# Editing a minibinder against ribosomal protein L7Ae

A methionine near the C-terminus of Holdemania ribosomal protein L7Ae marks this site, where the target's last helix lies beside a strand.

Target sequence: MNNKVSGLLGIAARARKVATGDSVMAAIRQNKAKLVLLCTDCGSNAQKKIQDKCRFYGVDWIVEGTAEELSAVLGQPKRIACAILDEGLARSIQDAVMK

Starting minibinder, 75 residues: SEERLFRIFQRFAQEHPKDFAAFAKENGVSPEKLAELIQAAEQGGDFRVAQKMRIMLGRFRRFARRNPSLRFLLQ

The binder's helix 4 lay against target M98, V97 and I62, with charged residues around the rim. Every outcome here is a prediction from modeled target–binder complexes, and neither structures nor binding were measured. Each variant was made from the baseline, the best design up to that point, and compared with it.

## E32A/E36A

Binder E32 and E36, on helix 3, had no steady target contact. Predicted binding was essentially unchanged, and the baseline stayed. The alanines made no steady contact either, suggesting that these charges mattered little.

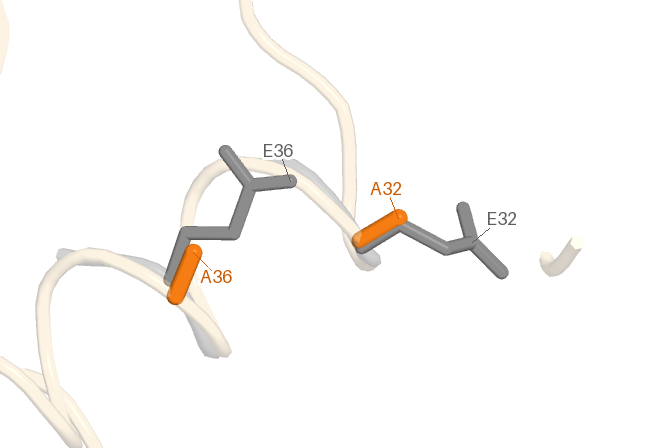
E32A/E36A, with old side chains gray and new ones orange; target residues, otherwise blue, are too distant to appear. Here and below, any dashes link polar atoms that lie close in one sampled model; the description keeps to bonds found in a majority of the models.

## N27S/R59Q

Binder N27, on helix 2, had no lasting contact. Binder R59, on helix 4, hydrogen-bonded to target Q94 and formed a salt bridge with D95, close to the like-charged R91. The pair was predicted to strengthen binding and became the baseline.

S27 grazed target R91 and D95, and Q59 grazed those and Q94. Binder E26 gained a backbone hydrogen bond to target R91, and binder F47 settled against V63, while Q51 left V97. This comparison alone could not separate the edits.

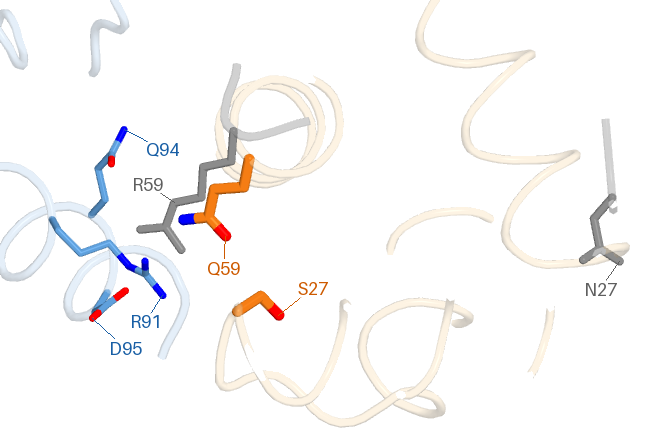
N27S/R59Q beside target R91, Q94 and D95.

## Q51V

Binder Q51, on helix 4, lay against target I62 and V63 and hydrogen-bonded to the V63 backbone. Valine was predicted to weaken binding. It retained only the I62 contact, although binder F47 reached target T40. The likely cost was the hydrogen bond, which a valine side chain cannot make.

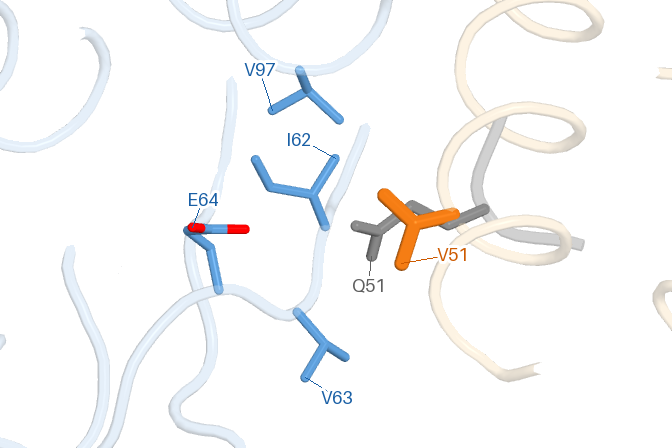
Q51V with target I62, V63, E64 and V97.

## V29W/Q51I/K52M

Binder V29, in a loop, and K52, on helix 4, both touched target M98, while Q51 held the target strand. Predicted binding was sharply reduced. No reliable bound arrangement emerged. Losing the Q51 hydrogen bond may have contributed, as may the tryptophan's bulk.

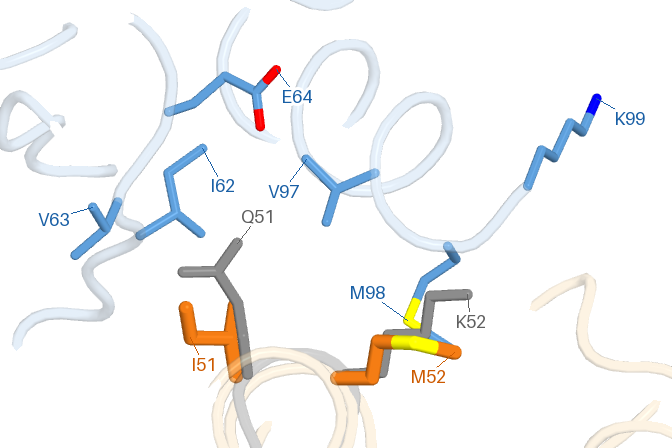
Q51I/K52M overlaid on the earlier pose, near target I62, V63 and M98.

## S27Y/Q51W

Binder S27 brushed target R91 and D95, and Q51 bonded to the V63 backbone. Installing the two aromatics was predicted to destabilize the complex severely. The binder could not be placed with confidence, so crowding by either ring is only a plausible explanation.

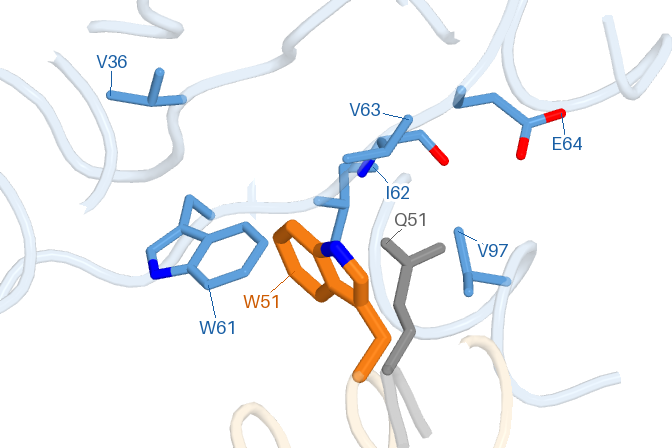
Q51W superimposed on the earlier pose, with target W61, I62 and V63.

## E2I/K52L/M56V

Binder E2, on helix 1, had no steady contact, whereas K52 and M56 on helix 4 both met target M98. This variant was predicted to diminish binding. L52 and V56 still met M98, and L52 added V97, but binder R48 lost its salt bridge to target E64. The extra hydrophobic contact apparently did not compensate.

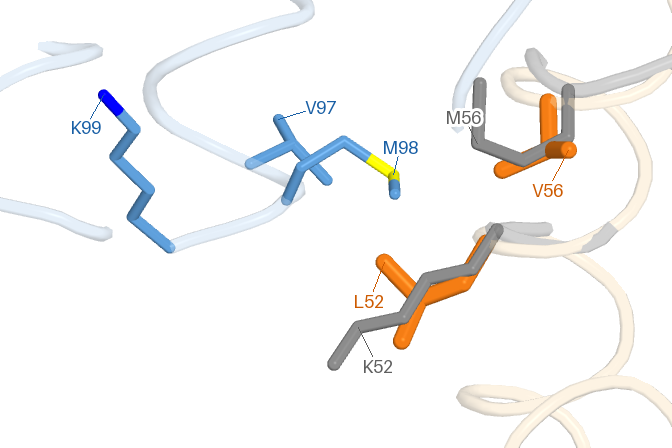
K52L/M56V against target V97, M98 and K99.

## K52V

Here binder K52, resting on target M98, was changed alone. Predicted binding was reduced. Valine still touched M98, so the contacts do not explain the result, though β-branched residues generally suit helices less well than lysine.

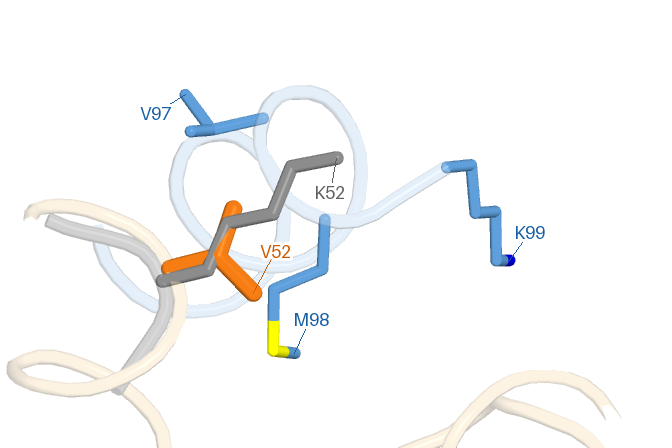
K52V near target V97, M98 and K99.

## Q59F

Binder Q59 made only glancing contact with target R91, Q94 and D95. Phenylalanine was predicted to destabilize the complex. The ring found no steady partner and the pose shifted. Binder Q51 regained target V97, but the E26 and F47 contacts disappeared, and binder R62 came against the like-charged R91. This polar patch probably offered an aromatic ring little.

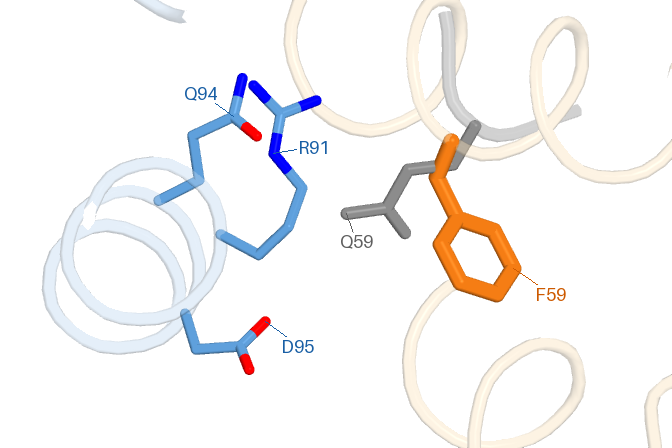
Q59F with target R91, Q94 and D95.

## E2Q/R48L/I55A

Binder E2 had no stable partner. On helix 4, R48 paired with target E64, and I55 nestled among target I62, Q94, V97 and M98. The edits were predicted to weaken binding greatly, and no dependable pose remained. Shrinking I55 plausibly hollowed out the interface, though the salt bridge was removed too.

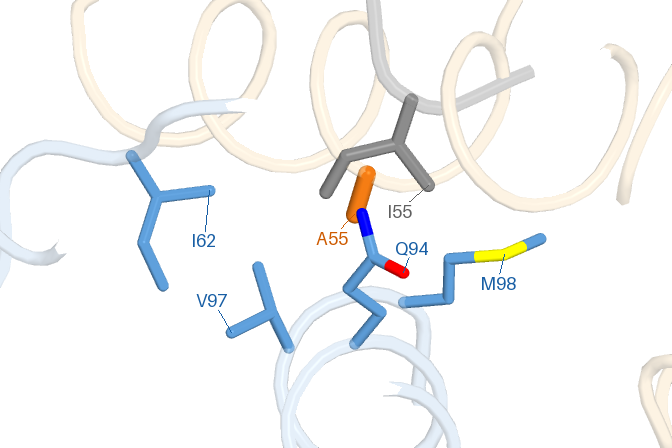
I55A amid target I62, Q94, V97 and M98.

## R62K

Binder R62, on helix 4, formed a salt bridge with target D60. With lysine, predicted binding was reduced. The bridge survived and binder Q51 regained target V97, but the E26 and F47 contacts were lost. Arginine's reach and broader charged group may have supported the pose better.

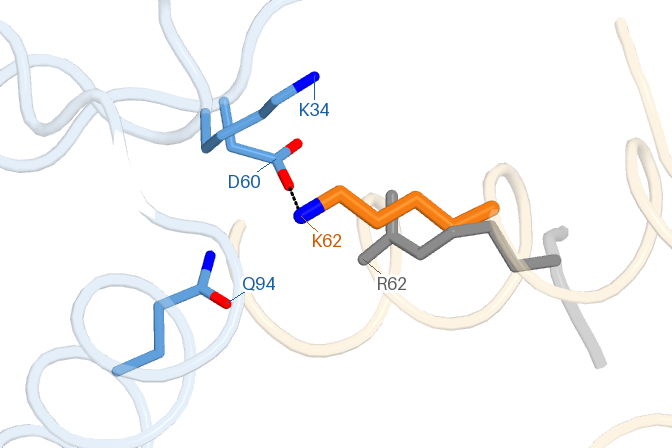
R62K beside target K34, D60 and Q94.

## E2Q/I55Q

Binder E2 lay outside the interface, while I55 occupied its hydrophobic center. This pair was predicted to diminish binding drastically. The modeling settled on no convincing pose. Burying a polar amide at position 55 is the likelier cause, although neither edit was tested alone.

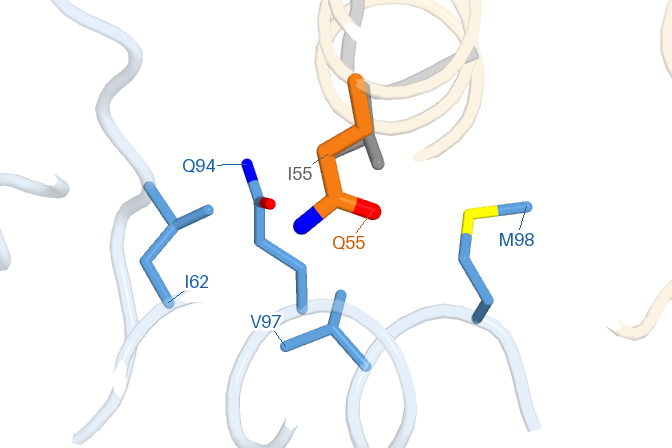
I55Q laid onto the earlier pose, among target I62, Q94, V97 and M98.

## Q59R

Binder Q59, which skimmed target R91, Q94 and D95, reverted to arginine while S27 stayed. The edit was predicted to boost binding and was carried forward.

R59 recovered its hydrogen bond to Q94 and salt bridge to D95 and leaned against R91, while binder Q51 regained target V97. These interactions apparently outweighed repulsion from R91. The new baseline differed from the start only by N27S, which points to serine as the source of the earlier gain.

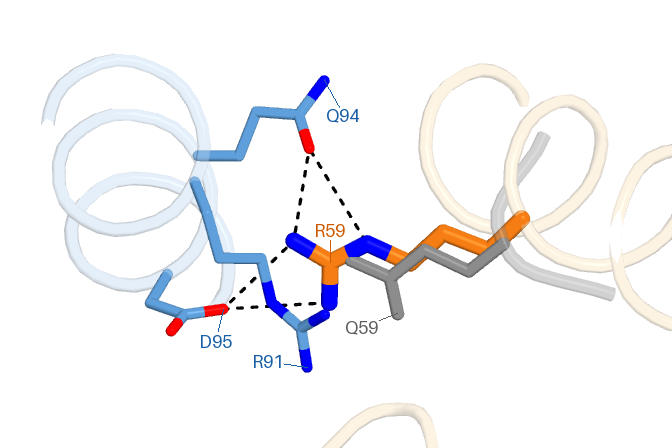
Q59R next to target R91, Q94 and D95.

## S27E/Q51V/R54Y

Binder S27 lightly touched target R91 and D95, Q51 bonded to the V63 backbone, and R54 on helix 4 rested on target W61. Predicted binding was greatly reduced, with no trustworthy pose to inspect. Q51V had already been unfavorable alone, and a glutamate near D95 may have added repulsion.

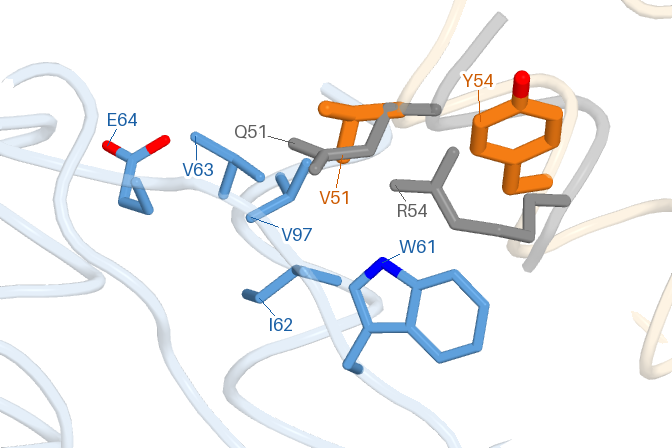
Q51V/R54Y with target W61, I62 and V63.

## K52I/I55Q/R59K

Binder K52 touched target M98, I55 filled the hydrophobic center, and R59 engaged target Q94 and D95. Together the edits were predicted to destabilize the complex substantially. The binder's placement became uncertain, as with the earlier I55Q variant, which fits a need for a nonpolar residue there without proving it.

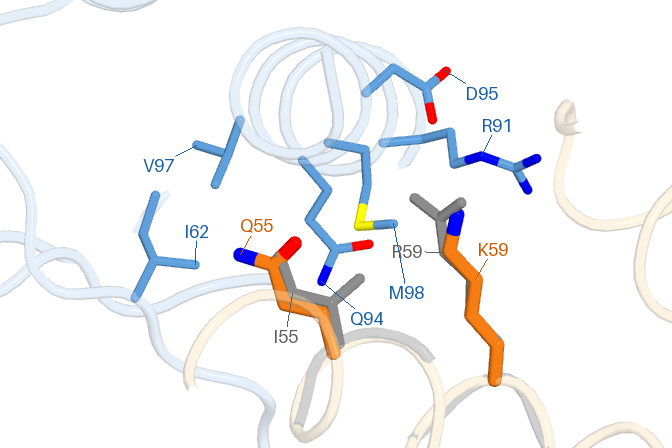
I55Q/R59K mapped onto the earlier pose, near target I62, Q94, D95 and M98.

## K52I/R54I

Binder K52 and R54 lay against target M98 and W61, respectively. The two isoleucines were predicted to weaken binding markedly. Both contacts persisted, binder F47 reached target T40, and binder R48 hydrogen-bonded to the M98 and K99 backbones. However, binder E26 lost target R91 and Q51 lost V97. The branched side chains may have seated the helix less favorably.

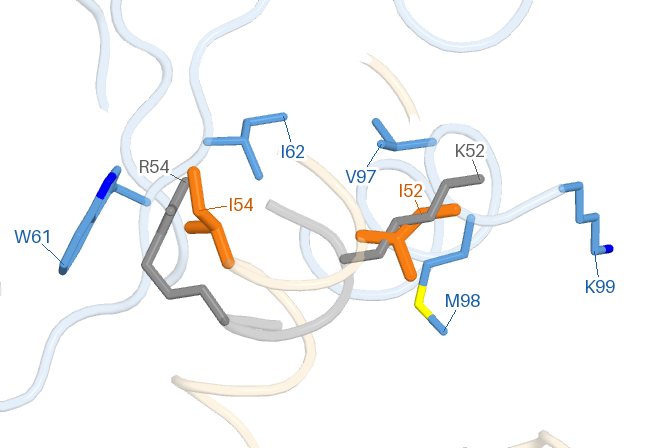
K52I/R54I against target W61, I62, V97 and M98.

## G58H

Binder G58, on helix 4, scarcely reached target D60. With histidine, predicted binding was steeply reduced. The ring pressed against D60, and binder R59 lost its hydrogen bond to target Q94. Glycine probably allowed a close approach that the larger residue obstructed.

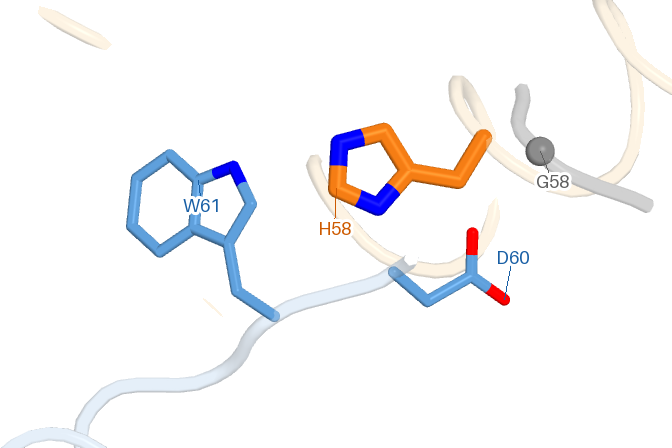
G58H beside target D60 and W61.

## Q14K/S27A/A50Q

Binder Q14 on helix 1 and A50 on helix 4 lacked steady contacts, while S27 grazed target R91 and D95. The combination was predicted to stabilize the complex, and all three edits were kept. K14 and Q50 found no steady partners, and A27 only brushed R91. The contacts do not explain the gain, and no single edit can be credited.

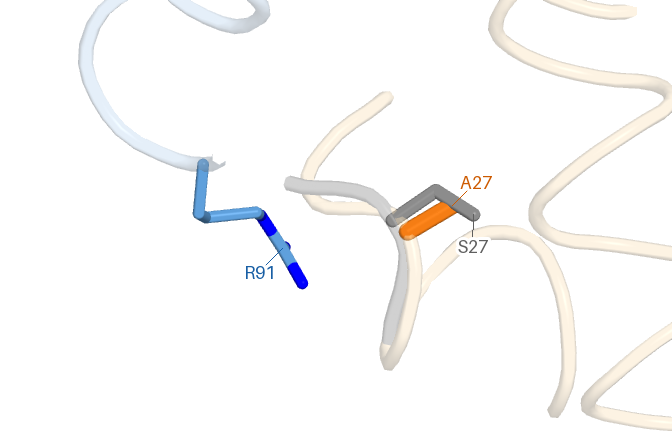
S27A near target R91.

## What this target wants from a binder

The best design overall carried Q14K/N27A/A50Q relative to the start, and its predicted binding was greatly improved, with a confidently modeled interface.

Final sequence: SEERLFRIFQRFAKEHPKDFAAFAKEAGVSPEKLAELIQAAEQGGDFRVQQKMRIMLGRFRRFARRNPSLRFLLQ

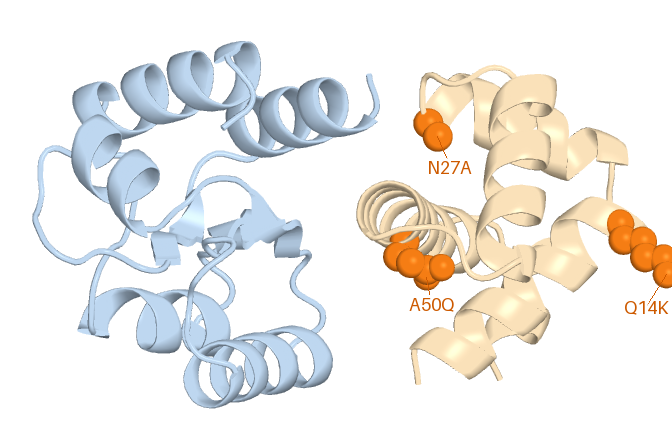
The final complex, with the target pale blue, the binder pale orange and side chains that differ from the start as orange spheres.

The predictions favor a helix with a hydrophobic center and precise polar contacts around it. Binder I55 supplies nonpolar bulk among target I62, V97 and M98, with the long, unbranched K52 and M56 also meeting M98. Glutamine suits position 51, where it bonds to the target V63 backbone. Arginines suit binder positions 54, 59 and 62, facing target W61, Q94/D95 and D60, respectively. At the edges, binder F47 covers target V63 and E26 makes a backbone hydrogen bond to R91. Small residues are favored at binder positions 27 and 58.

The predictions argue against bulk at binder position 58, an aromatic at 59, lysine at 62 and β-branched residues at 51 or 52. Shrinking I55 or making it polar also looks unfavorable, although that evidence comes only from combined edits.